The binder covers a stretch of β-sheet on the target, a DUF6911 family protein from Pseudomonadota. Small polar side chains and a few hydrophobic ones make up much of this surface, with several acidic residues alongside. The binder is a nanobody, numbered sequentially along its chain.

Target: MKFLLSWVIEDKGGHTYSFNWDFLKNLLINLKNSRGSITLSIIDRETGITSLQTQAENNNYLLTLEDETEDEIDIKSYFNELGEQGQIEILGDYWDKRQVTNDYSMILDMFSQYYLTGDINRDYIK

Starting nanobody: QVQLVESGGGSVQAGGSLRLSCAASGKTRHIKAYGWFRQAPGKEREGVAALPTPSGNPYYADSVKGRFTVSLDNAKNTVYLQMNSLKPEDTALYYCAANLQNFAFALNENIYVYWGQGTQVTVSA

Folding the sequences together gives this model.
């Protein structure tokens, strides 16, 4: 698997094709109490999860993925069906509150799974 | 992977116009924004214009507002920079870039992952 990691945290960002877990983990740590996004992509993959992204503001986290088939990209996200309905603004866009979690540990775990295996547990992904 | 190929550069007199094109190929459906950047000799690269995809409000550097227009042909995966009322200070190597994140930082080169090789624009007095 060939990864591309891209990020913006506050107004500083970058991208790299070469990194280890500790580098990615430090970006995820820096995202706590900050605003920004981190995208991890498998660029040599034709089908399956080709991109995993978190967007964060005020310790509210979105988790989205691109699940690719031959000619389609299916955009899926964390979704808590039992959550409060409504909208919340994250990084200038409005989102369903049920797509938002404050569970940083879950975000970290999903990126760990994707980095290690190229897949994630989909129990909360819709 | 995304590849970006610029064209349309050249030499014009001050007050003239040029239209730059940037053809995108590969996995272009993952792109969240296109940007135009430029680097004049001896200067740092600077953002010129940016356009969210598939739609959204463009962003412009103050130095080009009202003179330059960025647009996107989604069917051709081609982004354009229409440059009118050109000035000698617009002389630069112009780069097309693409990003996977759509932020208020649209003119910050650090969010752009894919880059073209550049096309030269020269504006004579």
């Amino acid at each position: 698997m060939k990864f591309l990691l891209s990020w913006v945290i506050e107004d500083k960002g970058g991208h790299t094709y070469s990194f280890n877990w500790d580098f990615l983990k430090n970006l995820l740590i820096n995202l706590k109490n900050s605003r920004g996004s981190i995208t991890l992509s498998i660029i040599d993959r034709e089908t399956g999860i080709t991109s995993l992204q978190t967007q964060a503001e005020n310790n509210n986290y979105l988790l989205t993925l691109e699940d690719e088939t031959e000619d389609e990209i299916d955009i899926k996200s964390y979704f808590n069906e039992l959550g409060e309905q409504g909208q919340i603004e994250i990084l200038g866009d409005y989102w369903d509150k049920r797509q938002v979690t404050n569970d940083y540990s879950m975000i970290l775990d999903m990126f760990s799974q994707y980095y290690l295996t190229g897949d994630i547990n989909r129990d909360y992904i819709k | 992977q995304v590849q970006l190929v610029e064209s349309g550069g050249g030499s014009v007199q001050a007050g003239g116009s040029l239209r730059l094109s940037c053809a995108a190929s590969g996995k272009t459906r993952h792109i969240k924004a296109y940007g135009w950047f430029r680097q004049a000799p001896g200067k740092e690269r600077e953002g010129v214009a940016a356009l969210p995809t598939p739609s959204g409000n463009p962003y412009y550097a103050d130095s080009v507002k009202g003179r330059f227009t960025v647009s996107l042909d989604n069917a051709k995966n081609t982004v354009y920079l229409q440059m009118n009322s050109l000035k000698p200070e617009d002389t630069a190597l112009y780069y097309c870039a693409a990003n996977l994140q759509n932020f208020a930082f649209a003119l910050n080169e650090n969010i752009y992952v894919y880059w073209g090789q550049g096309t030269q624009v020269t504006v004579s007095a």

At the outset, CDR3 lies across target Leu4, Ser6, Val8 and their neighbours, while CDR1 forms salt bridges with target Glu66 and Glu68. All structures and binding effects here are computed, not measured. Each step mutates the template, meaning the best nanobody so far.

## Step 1: N102T+A106T

It seems from the prediction that N102T+A106T binds more strongly than the starting design. In CDR3, Asn102 has no stable partner, whereas Thr102 rests against target Gln55 and hydrogen-bonds to it. The backbone of binder Leu100 also gains a bond to target Gln53. Position 106 makes no lasting contact either way, so Thr102 is the likelier contributor, though it is not tested alone. Both mutations enter the template.

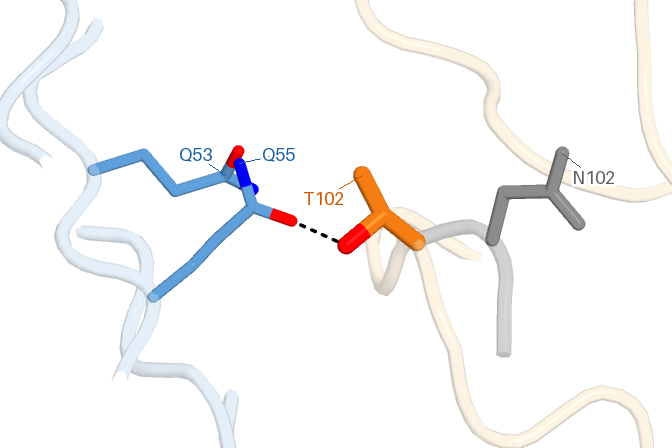
N102T beside target Gln53 and Gln55, with the old side chain gray, the new one orange and target residues blue. These views use one predicted model apiece and draw its polar contacts as dashes; the text follows the consensus of the predictions, so the two can differ.

## Step 2: R29V+L100G+I111T

Predicted affinity for R29V+L100G+I111T shows a steep decline from the template. Binder Arg29 originally touches target Ile73, Leu100 bonds through its backbone to target Gln53, and Ile111 covers target Val8 and Gly13. The variant cannot be placed reliably. Glycine may loosen CDR3 and threonine may weaken a hydrophobic contact, but these effects cannot be separated.

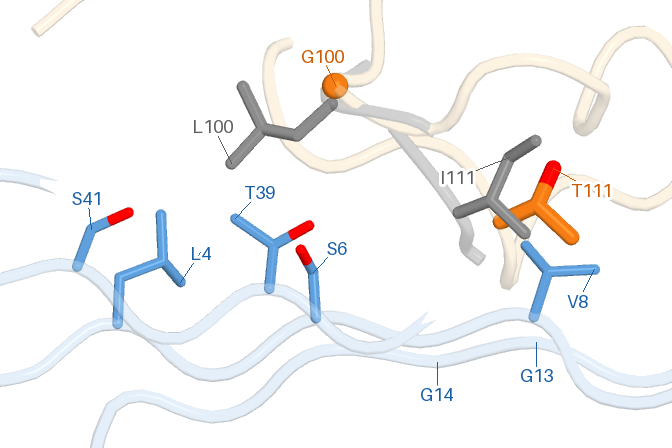
I111T and L100G with target Leu4, Val8, Gly13 and Thr39.

## Step 3: Q101S+V113M

With Q101S+V113M, the modelled hold on the target is looser. In the template, Gln101 hydrogen-bonds to target Ser6 and Ser37, and Val113 sits against target Leu4 and His15. Serine may be too short to bridge those serines, or methionine too long for its site, though there is no dependable pose to check.

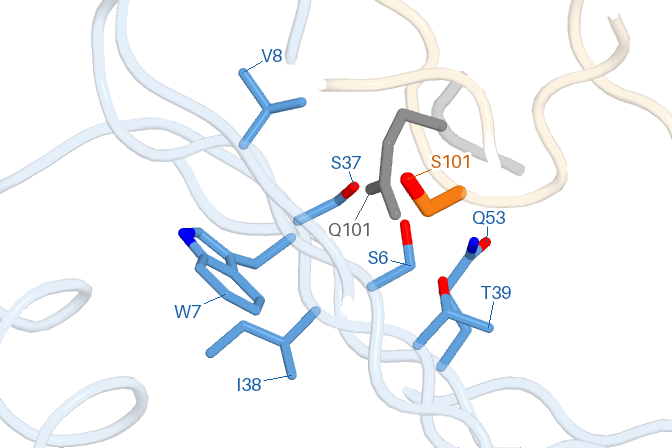
Q101S laid onto the template's pose, near target Ser6, Trp7, Val8 and Ser37.

## Step 4: L100T+A104W+Y114L

L100T+A104W+Y114L is predicted to make the nanobody a weaker binder than the template. Binder Ala104 touches only target Val8, while tryptophan also reaches target Arg35, Gly36 and Leu91. Thr100 and Leu114 in the binder make little or no contact. The pose shifts, and CDR1 loses hydrogen bonds from Lys27 to the target's Arg45 backbone and from His30 to target Glu66. Extra contact in one loop apparently comes at another's expense.

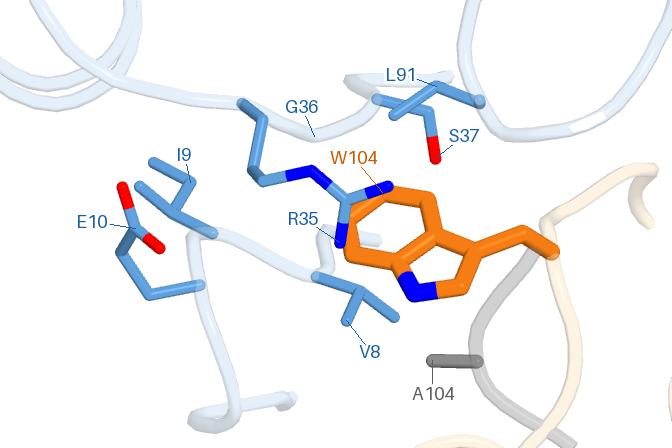
A104W with target Val8, Arg35, Gly36 and Leu91.

## Step 5: K27H+Q101Y+F103S

The K27H+Q101Y+F103S variant seems, as modelled, to bind far less strongly than the template. It replaces Lys27, which pairs with target Glu68, the hydrogen-bonding Gln101, and Phe103, whose ring lies against target Val8, Arg35, Gly36 and Leu91. No convincing complex emerges, plausibly because several anchors change together.

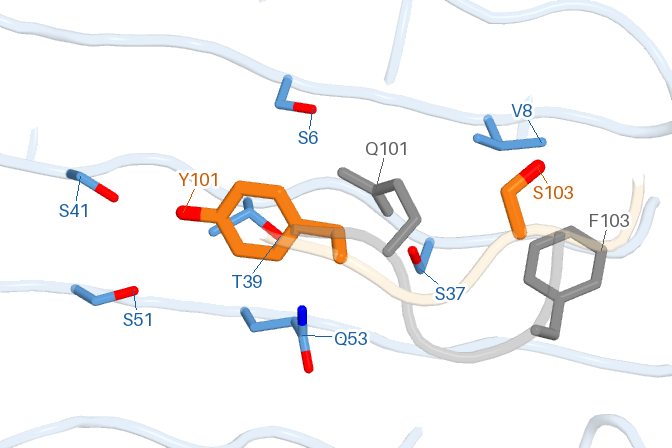
Q101Y and F103S laid onto the template's pose, near target Ser6, Val8 and Ser37.

## Step 6: Q101I+Y112L

For Q101I+Y112L, computed affinity falls far below the template's. Isoleucine cannot reproduce the side-chain hydrogen bonds of binder Gln101, while Tyr112 only grazes target His15. That makes position 101 a tempting explanation, but the variant's placement is uncertain, and the tyrosine could matter by supporting the loop.

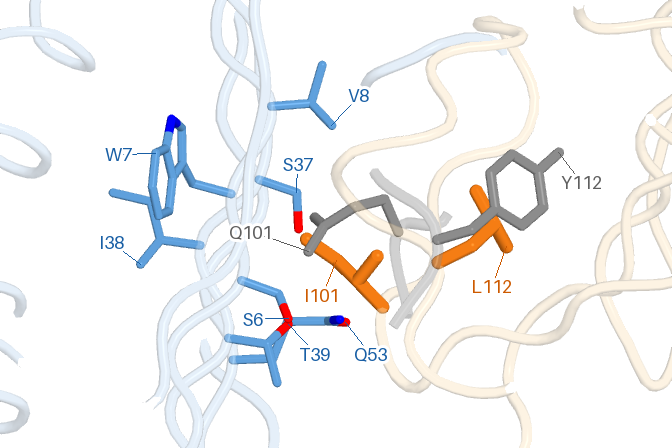
Q101I and Y112L, with target Ser6, Trp7, Val8 and Ser37.

## Step 7: R29Y+P52R+Q101V

The change is R29Y+P52R+Q101V, and the predicted hold is tighter. Binder Tyr29 keeps arginine's contact with target Ile73 and hydrogen-bonds to target Glu68. In CDR2, Pro52 has no steady partner, but Arg52 forms a salt bridge with target Asp93 and bonds to the backbone of target Leu91.

Binder Val101 gives up glutamine's side-chain bonds, fits against target Ser6, Trp7 and Val8, and bonds through its backbone to target Ser37. A polar side chain is thus dispensable there, at least in this combination. All three mutations carry forward and share the credit.

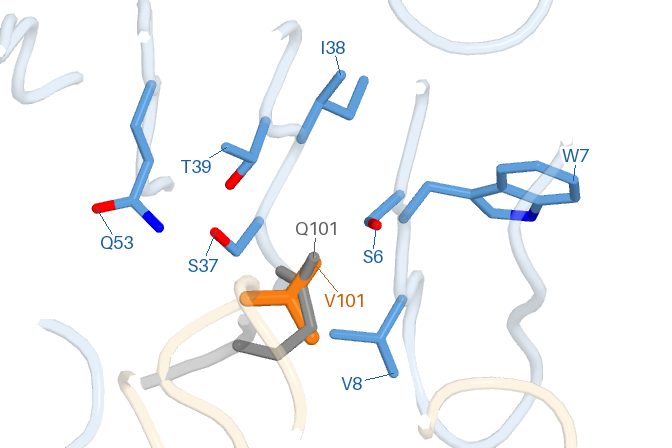
Q101V with target Ser6, Trp7, Val8 and Ser37.

## Step 8: K32E+T102Y+Y114H

K32E+T102Y+Y114H is expected to leave the nanobody much less potent at binding. Template Lys32 pairs with target Glu66, so glutamate probably turns attraction into repulsion. Tyrosine may also crowd the place where binder Thr102 meets target Gln53 and Gln55, while Tyr114 only skims target Leu4. Without a trustworthy pose, these explanations remain inferences.

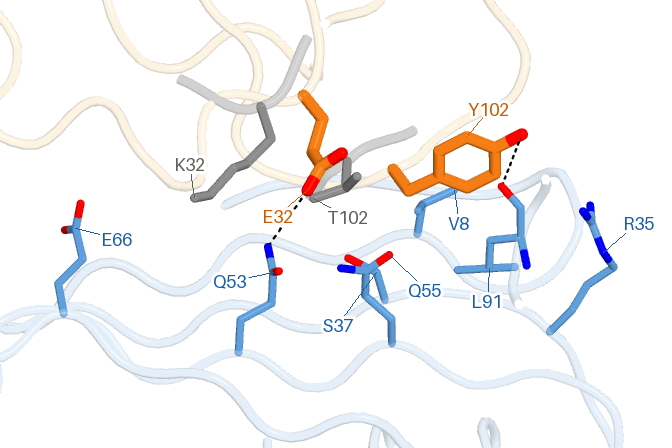
T102Y and K32E with target Gln53, Gln55 and Glu66.

## Step 9: H30S+L100N+I111V

It appears that H30S+L100N+I111V binds less strongly than the template in the model. Binder Ser30 still bonds to target Glu66, and Val111 still meets target Val8 and Gly13. Binder Asn100 trades leucine's contact with target Leu4 for a hydrogen bond to target Ser6, and the salt bridge from binder Lys32 disappears. Either loss could outweigh the new bond.

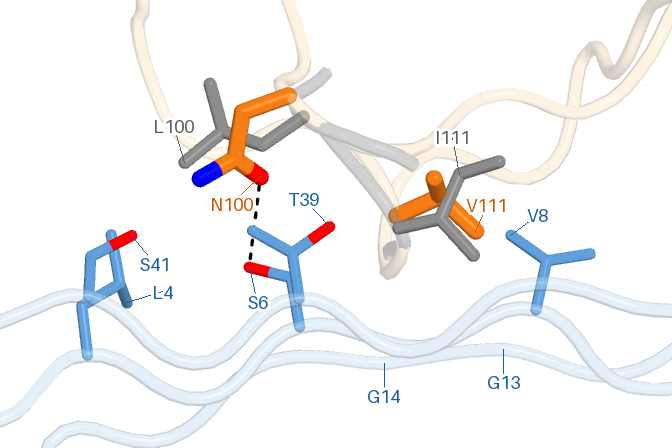
L100N and I111V with target Leu4, Ser6, Val8 and Gly13.

## Step 10: R52S+L100N

The affinity prediction for R52S+L100N is a decline from the template. Binder Ser52 hardly reaches target Asp93 and loses arginine's salt bridge and hydrogen bond. Binder Asn100 again exchanges target Leu4 for Ser6. A new hydrogen bond must repay the cost of shedding water, so it may be poor compensation for what is removed.

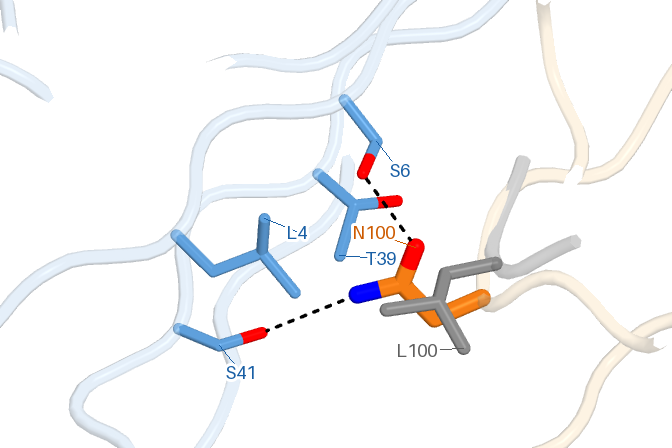
L100N with target Leu4, Ser6, Thr39 and Ser41.

## Step 11: Y29T+V101I+T102K

With Y29T+V101I+T102K, the computed grip is much looser. The mutations remove the ring lying against target Glu68 and Ile73 and enlarge two CDR3 residues that sit directly on the sheet. Crowding is a reasonable guess, although the model settles on no clear binding mode.

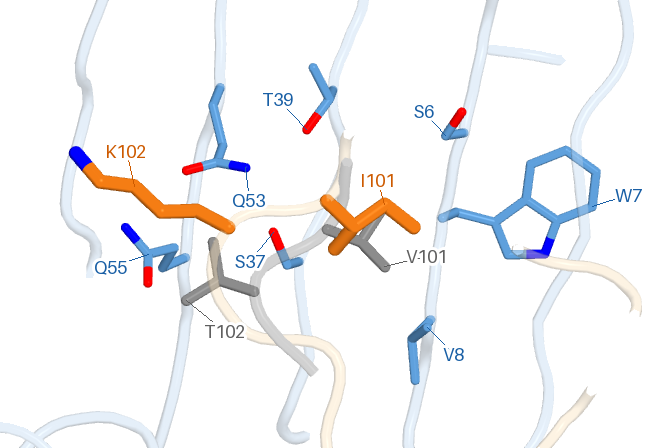
V101I and T102K with target Ser6, Val8, Gln53 and Gln55.

## Step 12: L100I+F103Y

L100I+F103Y may leave the nanobody about as potent a binder as the template, according to the prediction. Binder Ile100 preserves the contact with target Leu4 and the backbone bonds to target Thr39 and Gln53. Binder Tyr103 stays on target Val8 and adds hydrogen bonds to target Arg35 and the Glu10 backbone, while binder Phe105 leaves target Leu91. The richer contacts bring no clear gain, so the template stays.

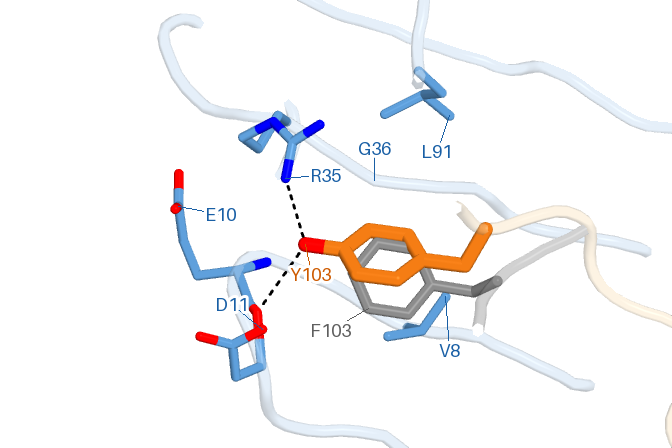
F103Y with target Val8, Glu10, Arg35 and Leu91.

## Step 13: Y29E+V101T+N110Q

The Y29E+V101T+N110Q variant looks far weaker than the template in predicted binding. Binder Glu29 would put a negative charge beside target Glu68, and Thr101 would swap a methyl for a hydroxyl against the sheet. Binder Asn110 bonds to target His15 through its backbone, which glutamine could also do. Repulsion is plausible, but no reliable structure confirms it.

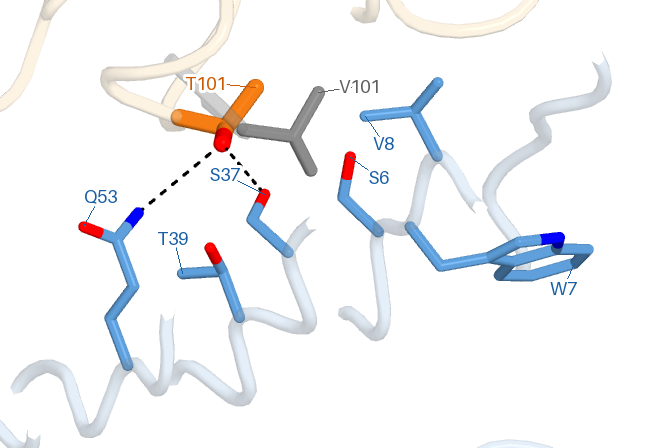
V101T with target Ser6, Trp7, Val8 and Ser37.

## Step 14: N108D

Predicted affinity with N108D shows a large improvement over the template. In CDR3, Asn108 only brushes target Asp11, Lys12 and Gly13. Aspartate settles against that lysine and hydrogen-bonds to the glycine's backbone, and binder Thr102 gains a backbone bond to target Ser37. The negative charge probably suits the nearby lysine, although no salt bridge appears. Here the effect belongs to a single mutation, which joins the template.

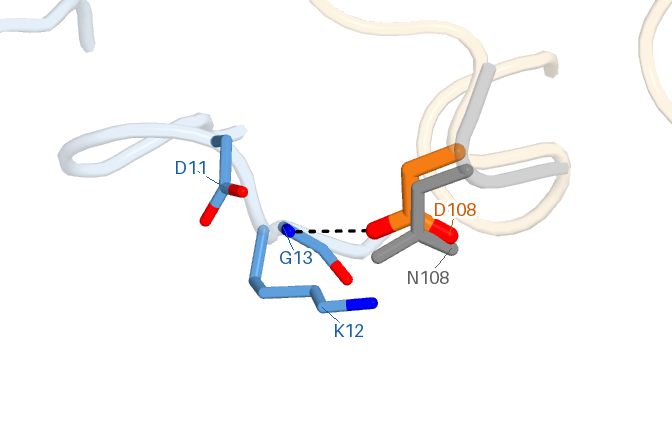
N108D with target Asp11, Lys12 and Gly13.

## Step 15: T102L+Y112I

The change is T102L+Y112I, and the modelled hold is far looser. Binder Thr102 bonds to target Ser37 and Gln53 and touches Gln55 and Leu91, whereas leucine keeps only the last contact. Binder Ile112 gains a backbone bond to target His15. The lost polar contacts may explain the drop, but Tyr112 is also replaced in step 6, so its removal could contribute.

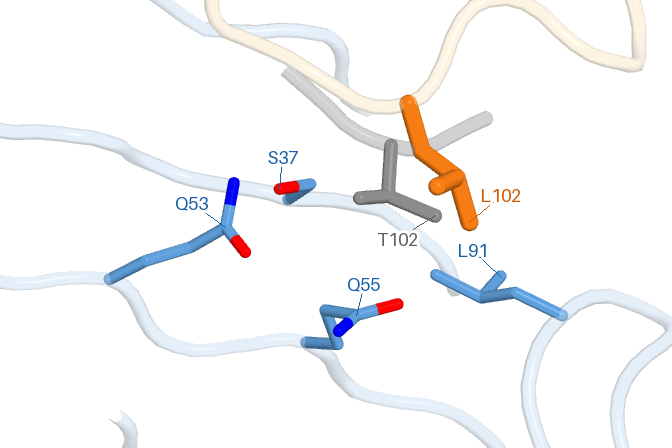
T102L with target Ser37, Gln53, Gln55 and Leu91.

## Step 16: Y29P+F103A+Y114L

Y29P+F103A+Y114L is predicted to render the nanobody much less potent at binding. Binder Pro29 loses tyrosine's bond to target Glu68 and scarcely reaches Ile73. Binder Ala103 still meets target Val8 but has less surface to offer, and Leu114 finds no regular partner. Binder Thr102 also loses its bond to target Gln53, suggesting that both loops suffer.

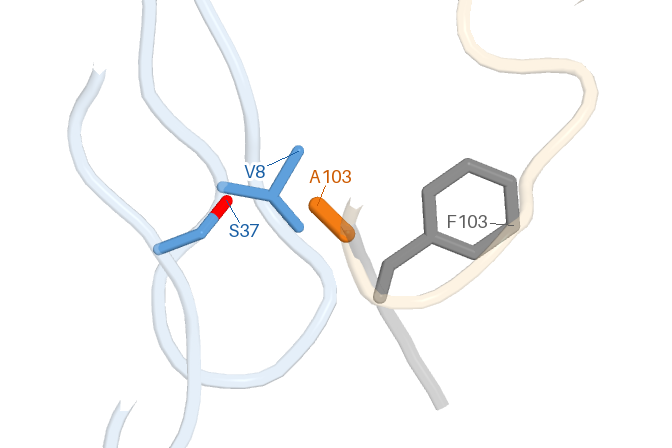
F103A with target Val8 and Ser37.

## What the predictions favor

The best design is the template from step 14, carrying R29Y+P52R+Q101V+N102T+A106T+N108D. It is predicted to bind far better than the start, and its interface is modelled with confidence.

Final nanobody: QVQLVESGGGSVQAGGSLRLSCAASGKTYHIKAYGWFRQAPGKEREGVAALRTPSGNPYYADSVKGRFTVSLDNAKNTVYLQMNSLKPEDTALYYCAANLVTFAFTLDENIYVYWGQGTQVTVSA

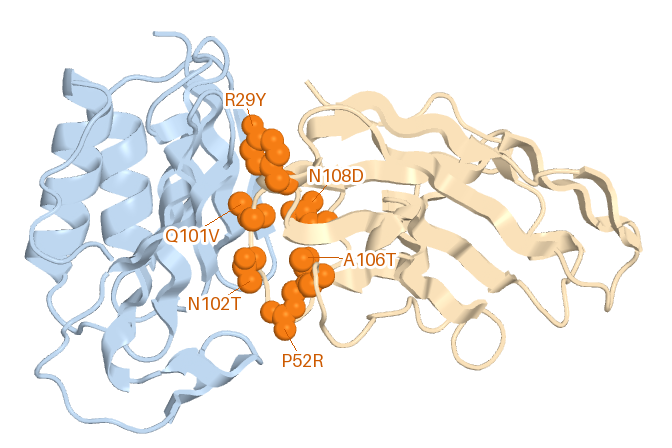
The final complex, with the target pale blue, the binder pale orange and side chains that differ from the start as orange spheres.

The predictions favor a CDR3 that fits closely against the sheet. That means leucine or isoleucine at binder position 100 against target Leu4, compact Val101 over target Ser6 to Val8, and small, polar Thr102 by target Gln53. Position 103 takes phenylalanine or tyrosine on target Val8, and binder Ile111 and Val113 complete the hydrophobic cover. Binder Asp108, beside target Lys12 and Gly13, has the clearest individual support.

The target's acidic residues appear to want positive charges or hydrogen-bond donors: binder Tyr29 for target Glu68, binder His30 and Lys32 for target Glu66, and binder Arg52 for target Asp93.

The predictions argue against acids at binder positions 29 and 32, glycine or polar residues at 100, and small residues at 103. They also disfavor bulk at 102 or 104, replacing Tyr112 or Tyr114, and even close relatives of valine at 101. These warnings all come from combined mutations, so each is tentative on its own.